Substitutions in an antibody Fv against a Thermus DUF402 protein

The surface that the antibody covered on this DUF402 domain-containing protein from Thermus was broad and chemically mixed. The heavy chain lay along a loop bearing charged side chains and reached a neighbouring aromatic patch, while the light chain covered a helix and several nearby tyrosines. All structures and binding outcomes described here were computed, not measured.

Target sequence: MSSAWAFSWEGFLPLVERGQYVMVVAPVFRERPLMEAIWRRLRDGKGGVYLVGSREAPNDGASYFLVFSYWGAGLYLVDPWPLKPEGSFVLVDGRRGVLGPQVAGLSDPDGKTRELSEEEAKVWWEYGRKLIAAGSEYRYDLKAQALLHVMRRLGLIRR

Starting antibody: VH: EVKLVESGGGLVQPGGSLKLSCATSGFTFSDNNMYWVRQNSEKRLEWVAFINANGVRTFYADIVKGRFTISRDNAKNTLYLQMSRLKSEDTAMYYCTRRRSISSDESITRESRIDWGQGTLVTVSA VL: DIQMTQTTSSLSASLGDRVTISCRASQDIRGFLNWYQQKPDGTVKLLIFYTDNLESGVPSRFSGSGSGTDYSLTISNLEQEDIATYFCQQDNFNRSTFGGGTKLEIL

Co-folded model of the target and the binder:
Amino acid sequence: MSSAWAFSWEGFLPLVERGQYVMVVAPVFRERPLMEAIWRRLRDGKGGVYLVGSREAPNDGASYFLVFSYWGAGLYLVDPWPLKPEGSFVLVDGRRGVLGPQVAGLSDPDGKTRELSEEEAKVWWEYGRKLIAAGSEYRYDLKAQALLHVMRRLGLIRR
Amino acid sequence: EVKLVESGGGLVQPGGSLKLSCATSGFTFSDNNMYWVRQNSEKRLEWVAFINANGVRTFYADIVKGRFTISRDNAKNTLYLQMSRLKSEDTAMYYCTRRRSISSDESITRESRIDWGQGTLVTVSA
Amino acid sequence: DIQMTQTTSSLSASLGDRVTISCRASQDIRGFLNWYQQKPDGTVKLLIFYTDNLESGVPSRFSGSGSGTDYSLTISNLEQEDIATYFCQQDNFNRSTFGGGTKLEIL
């Protein structure tokens, strides 16, 4: 069944770890390979990470959003959320990117997740920059800290 | 009204230490990421340090790493910068700044994103 | 490290004029550039964030533009209160660098 094949991150994740700027725009943050690459980048102190999410992302137990608030990423909330799951994207340096529901870690039964051309990546980069400007920066608060602590103790997320 | 008031600057010899404070009012201090930025006699601005709202994550400019420590006391609404092994190049006006953020439960609203204090002067001279 | 350059250190203009202040980055900063105003009394305020977005309470006579390595702040219809030094900043959220500043004087 060809519908079981997921987008392969193999060639893209090194860009996420080594690039100057990484932007993720998604309603939730559940795509483990992508999120772990971003986490390694932040843990190593590299910075330059911008995550734009829906108001559900901080309250979504499967999302890595709260983890990144701990590690100092630029986190932004946008409400109402303006994109369908298919409009989720990750971009590196405004030149490389991936678009589709798998970026958010959501179902992609039609296999719509794909790598962007450089011209497409530039267009989506400008859109994401405008979303960041229109959004509100999320703070790591006591509620987020308590939830993250519980999730770690139950083994629902890594550190 | 948002207020950020730095203190603790002064004259110190090379190799000495100094602790700066930034007293805040007019906003919920524990909701805000905080920064130290300095301006030298040539008017150049340099970012010095960052601390997130609950104080768990800190980052430093390479030129001060290992010598300066940023900290905060959310119960006292105060930001600190502990400076050690001071050099003449550290002579500057030191500003604290805030970057406004929201919790997961707050309404998304349009507000001022960044505010600066008035600064406190540190002079490192033999 | 990213270097931010404002080659014009001082500018003179008349009330009502339109002026443009330039800022260049040593490498592409992808539009993550802010502009600050420092009044003669030392007060610093954010004017423009992420290239072209006006901060709350900033008059519409201020605008920003640019891409890649080259960015500009434009002030139209200069007023007396616009006497200040203007700084650009590359914003990487938890790390940043500033330009050297451009002092604006009104004749």

The prefixes H: and L: mark the antibody's heavy and light chains, each numbered sequentially, and unprefixed residues belong to the target. Each round was compared with the parent sequence, the best design up to that point.

1. H:Asp31 was changed to Gln, H:Asn33 to Ser and L:Arg30 to Ala. This form was predicted to perform better than the starting antibody and became the parent sequence. L:Arg30 had lain close to the target's Arg95, so alanine plausibly relieved charge repulsion while keeping contact with Tyr21 and Trp125. H:Gln31 exchanged a salt bridge with Arg139 for a hydrogen bond and reached Tyr140, whereas H:Ser33 gave up a hydrogen bond to Glu137. Their separate contributions were unresolved.

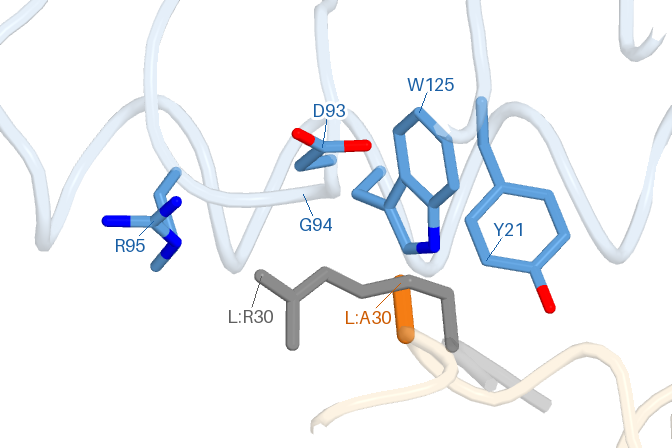
L:Arg30 to Ala near Tyr21, Asp93, Arg95 and Trp125, with the old side chain gray, the new one orange and target residues blue. Each close-up shows one of several predicted models, with close polar atoms joined by dashes; the description keeps to bonds found in a majority of the models.

2. With L:Asn92 to Val and L:Phe93 to Arg, the interface was predicted to bind worse. L:Phe93 had rested against Tyr50, Ala73, Gly74 and Glu137, with a backbone hydrogen bond to Tyr50. Arginine contacted only Gly72, and L:Val92 hardly reached Tyr21. A flexible, charged side chain probably filled this site less well than a flat ring.

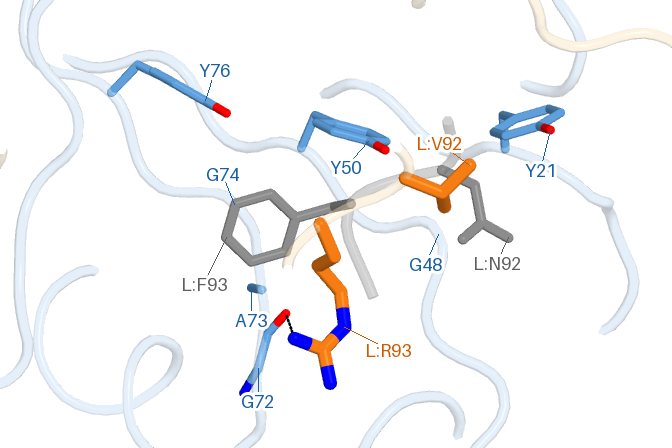
L:Phe93 to Arg and L:Asn92 to Val beside Tyr21, Tyr50, Gly72 and Ala73.

3. The variant carrying H:Ser107 to Arg, L:Ala30 to Ser and L:Asp91 to His was dropped for weaker predicted binding. L:Ser30 retained Trp125 but lost Tyr21, while the other two positions kept their contacts. Elsewhere, the H:Gln31 hydrogen bond to Arg139 disappeared as other heavy-chain contacts formed. These mixed shifts offered no clear explanation.

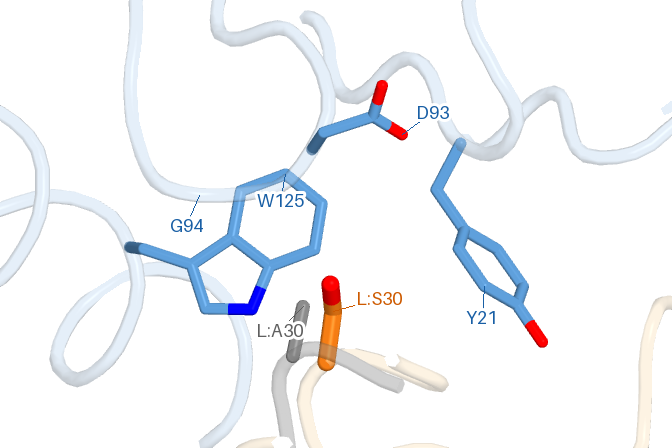
L:Ala30 to Ser beside Tyr21, Asp93 and Trp125.

4. H:Ser107 to Glu, L:Asp52 to Glu and L:Asn94 to Ser gave a form computed to perform worse than the parent sequence. L:Glu52 made salt bridges to Lys130 as well as Arg129, and H:Glu107 stayed peripheral. However, the shorter L:Ser94 lost asparagine's hydrogen bonds to the backbones of Gly48 and Gly72, which may have outweighed the added charge pair.

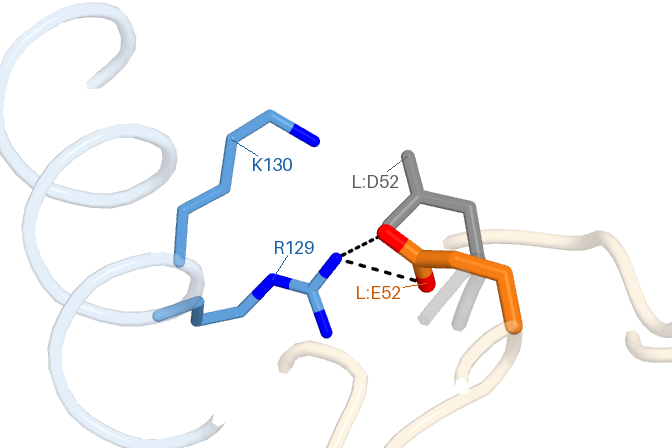
L:Asp52 to Glu beside Arg129 and Lys130.

5. For H:Asn54 to Met, H:Asp105 to Arg and L:Gly31 to Trp, the modelled interface bound far worse. H:Asp105 had formed a salt bridge with Lys143, and arginine put two positive charges together, a likely penalty. Nearby H:Ser103 and H:Ser104 also lost interactions with Asp141. H:Met54 still met Tyr140, and L:Trp31 added contact with Trp125 and Arg129 without rescuing the design.

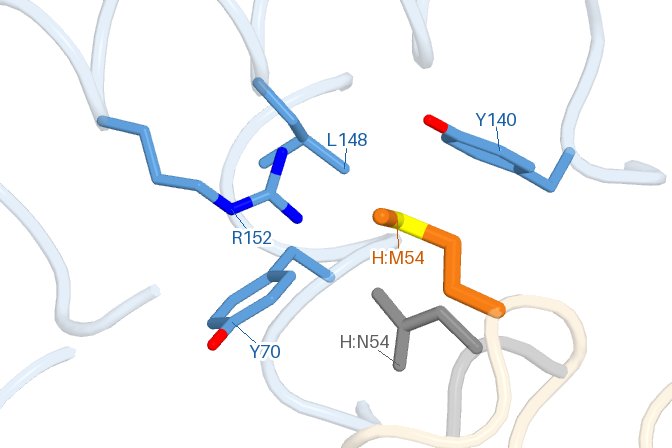
H:Asn54 to Met among Tyr70, Tyr140 and Leu148.

6. The variant with H:Asn54 to Phe, H:Ser101 to Ala and L:Tyr50 to Gln was kept as the parent sequence, with better predicted binding. H:Phe54 extended contact from Tyr140 to Ser69 and Tyr70, suggesting that a ring suited this aromatic patch. H:Ala101 stayed against Glu137 and Arg139 but lost a backbone hydrogen bond. L:Gln50 held Arg129 while relinquishing Tyr76 and Ile132. No substitution was tested alone.

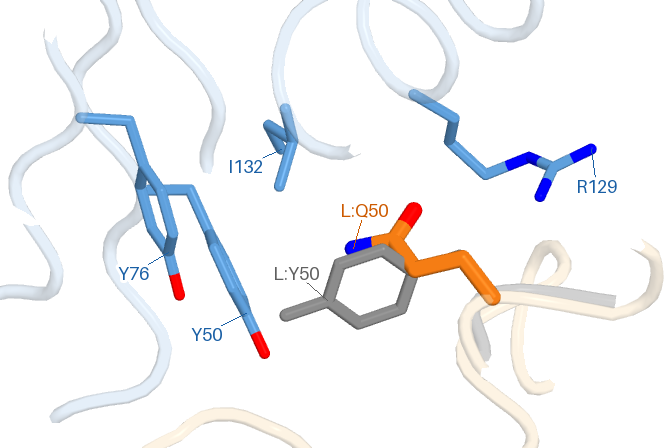
L:Tyr50 to Gln near the target's Tyr50, Tyr76, Arg129 and Ile132.

7. H:Gln31 to Asp, H:Asp105 to Pro and L:Gln50 to Tyr produced a form predicted to perform far worse. It could not be placed reliably on the target, so its contacts were unknown. Two substitutions restored starting residues, which cast suspicion on proline: it restricts the backbone and cannot form a salt bridge with Lys143.

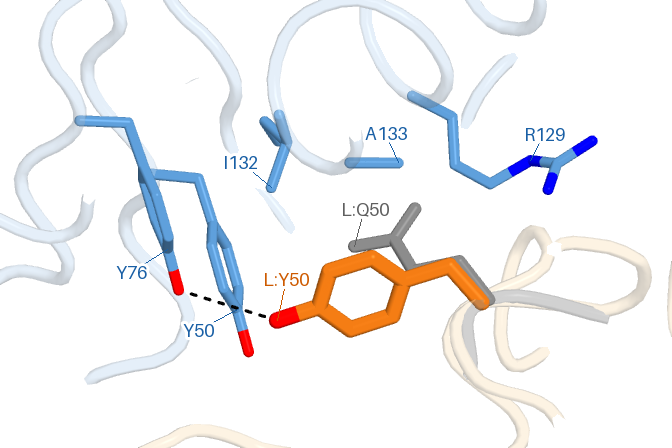
L:Gln50 to Tyr with Tyr76, Arg129, Ile132 and Ala133.

8. After H:Phe59 to Ile, H:Ser104 to Asn and H:Glu106 to Trp, the interface was expected to bind worse. H:Ser104 had hydrogen-bonded to Arg55 and Asp141, and H:Glu106 had paired with Arg139. Their replacements lay against Tyr138 and against Leu77 and Ser136, respectively, apparently a poor exchange for those polar links. H:Ile59 also lost most of the ring's contact with Gly45 through Gly47.

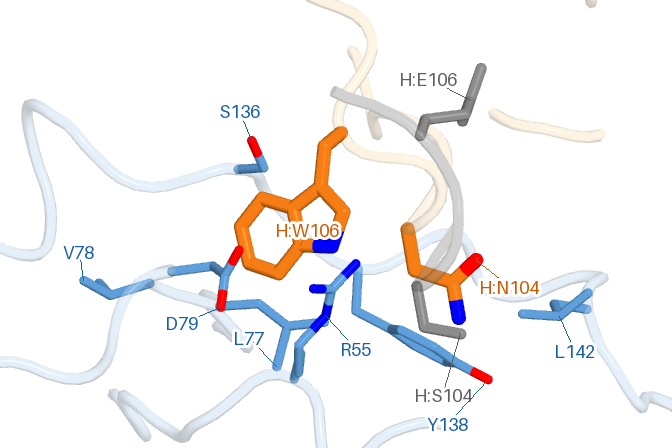
H:Ser104 to Asn and H:Glu106 to Trp near Arg55, Leu77, Ser136 and Tyr138.

9. The variant combining H:Phe54 to Trp and L:Phe93 to Tyr was predicted to bind better and became the parent sequence. H:Trp54 remained against Tyr70 and Tyr140, reached Leu148 and hydrogen-bonded to Ser69. L:Tyr93 preserved phenylalanine's contacts and added a hydrogen bond to Glu137. Each thus kept an aromatic surface while supplying a hydrogen-bond donor, and either or both could have accounted for the gain.

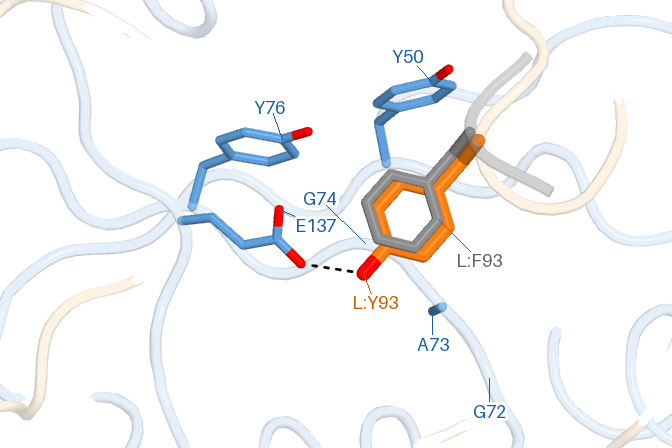
L:Phe93 to Tyr beside Tyr50, Ala73, Gly74 and Glu137.

10. With H:Ser107 to Glu, H:Ile108 to Pro and L:Gly31 to Pro, computed performance fell far below that of the parent sequence. H:Ile108 had fitted against Leu77, Asp79 and Ser136, whereas proline only grazed the target. L:Pro31, lacking an amide hydrogen, lost the backbone hydrogen bond to Arg129. Both prolines may also have distorted their loops.

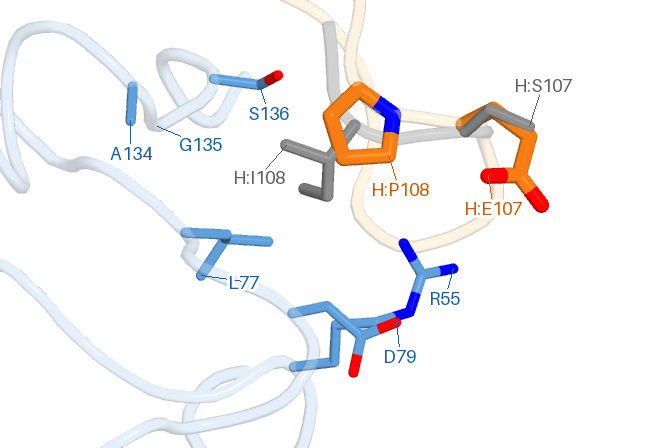
H:Ile108 to Pro and H:Ser107 to Glu near Arg55, Leu77, Asp79 and Ser136.

11. For H:Phe59 to Trp, L:Gly31 to Asp and L:Arg95 to Met, predicted binding was about the same, and the parent sequence stood. H:Trp59 gained a hydrogen bond to the Gly45 backbone as L:Met95 lost one. L:Asp31 replaced a backbone hydrogen bond to Arg129 with a salt bridge. The gains and losses seemed to cancel.

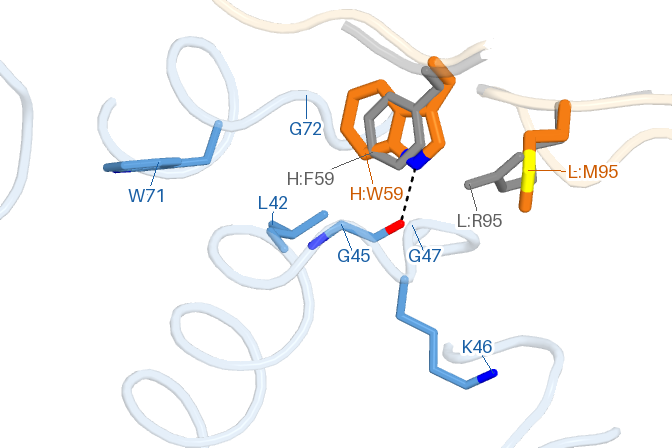
H:Phe59 to Trp and L:Arg95 to Met around Gly45, Lys46, Gly47 and Gly72.

12. The variant with H:Arg57 to Glu, H:Asp105 to Glu and L:Tyr93 to Thr was discarded, its predicted binding far worse. H:Glu57 could not donate arginine's hydrogen bonds to the Leu42 and Arg43 backbones, and the small L:Thr93 touched only Tyr50. H:Glu105 lost the Lys143 salt bridge despite keeping its charge, suggesting that side-chain length mattered too.

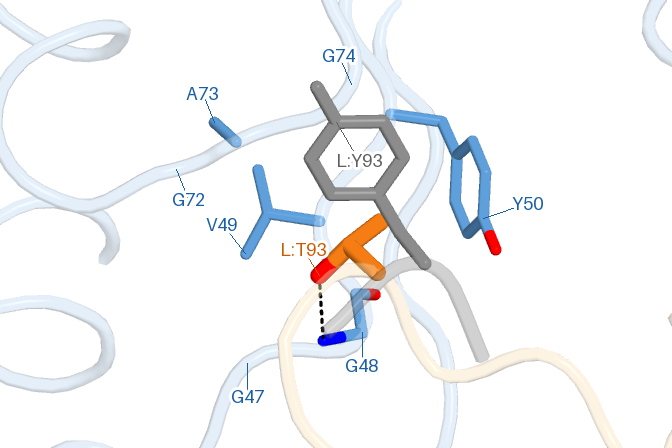
L:Tyr93 to Thr beside Tyr50, Gly72, Ala73 and Gly74.

13. H:Glu106 to Asp and L:Asp28 to Tyr gave a form predicted to perform worse than the parent sequence. One methylene shorter, H:Asp106 lost both the Arg139 salt bridge and the backbone hydrogen bond to Arg55. L:Tyr28 found new contacts along Asp93, Gly94 and Arg95, but these apparently did not compensate.

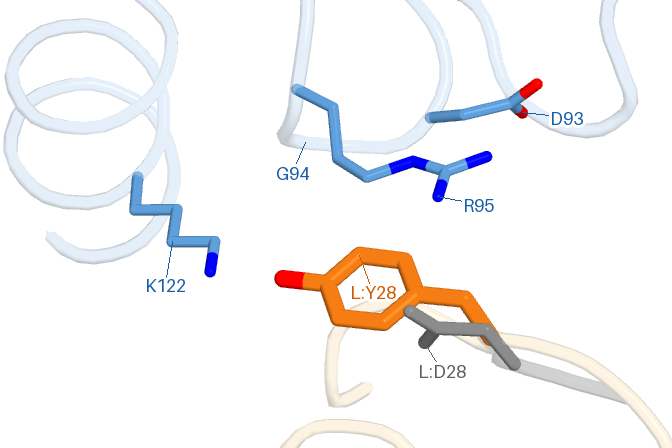
L:Asp28 to Tyr beside Asp93, Gly94 and Arg95.

14. With H:Ser107 to Gly, L:Asn92 to Ser and L:Tyr93 to Phe, the modelled interface bound far worse. L:Phe93 lost the hydrogen bond to Glu137, and L:Ser92 exchanged contacts with Gln20 and Tyr21 for a backbone bond to Gly48. Heavy-chain hydrogen bonds to Ser69 and Arg43 also vanished. Glycine may have loosened its loop, but the local contacts did not fully explain so large a decline.

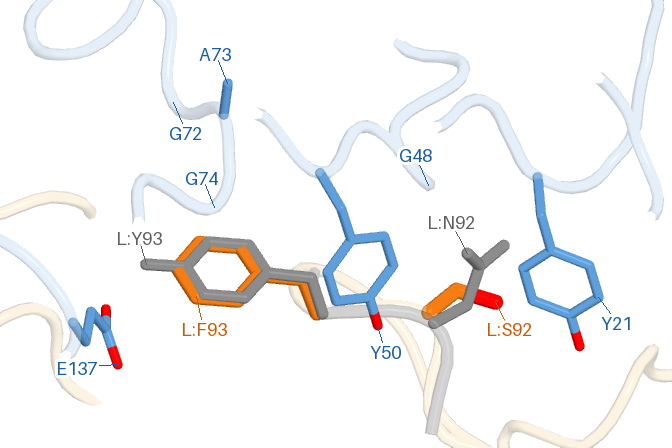
L:Tyr93 to Phe and L:Asn92 to Ser near Tyr21, Gly48, Tyr50 and Glu137.

The best design came from round 9 and was predicted to bind far better than the starting antibody, with a confidently modelled interface. It carried H:Gln31, H:Ser33, H:Trp54, H:Ala101, L:Ala30, L:Gln50 and L:Tyr93.

Final antibody: VH: EVKLVESGGGLVQPGGSLKLSCATSGFTFSQNSMYWVRQNSEKRLEWVAFINAWGVRTFYADIVKGRFTISRDNAKNTLYLQMSRLKSEDTAMYYCTRRRAISSDESITRESRIDWGQGTLVTVSA VL: DIQMTQTTSSLSASLGDRVTISCRASQDIAGFLNWYQQKPDGTVKLLIFQTDNLESGVPSRFSGSGSGTDYSLTISNLEQEDIATYFCQQDNYNRSTFGGGTKLEIL

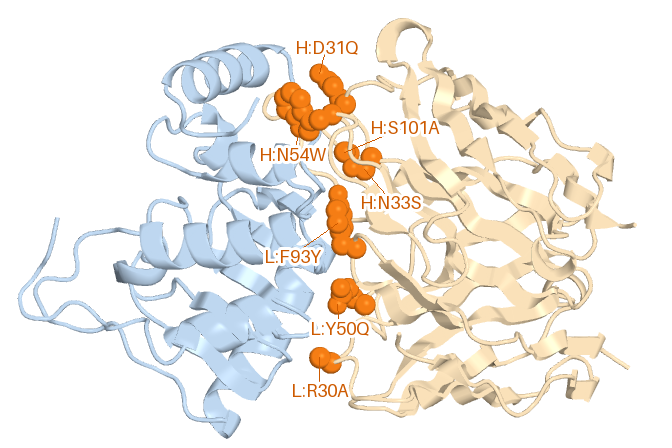
The final complex, with the target pale blue, the antibody pale orange and side chains differing from the start as orange spheres.

Because substitutions always came in groups, preferences at single positions remained inferences. The predictions favored aromatic side chains able to donate hydrogen bonds at two sites: H:Trp54 against Ser69, Tyr70 and Tyr140, and L:Tyr93 against Tyr50 and Glu137. In the long heavy-chain loop they favored acids of particular lengths, H:Asp105 for Lys143 and H:Glu106 for Arg139, alongside small, polar H:Ser104 and hydrophobic H:Ile108. H:Arg57 and L:Asn94 supplied donors to the target's backbone, and a small, nonpolar L:Ala30 suited the surface near Arg95. The predictions disfavored placing like charges together, introducing proline into contact loops, removing the ring of L:Tyr93 and trading established polar links for bulk alone.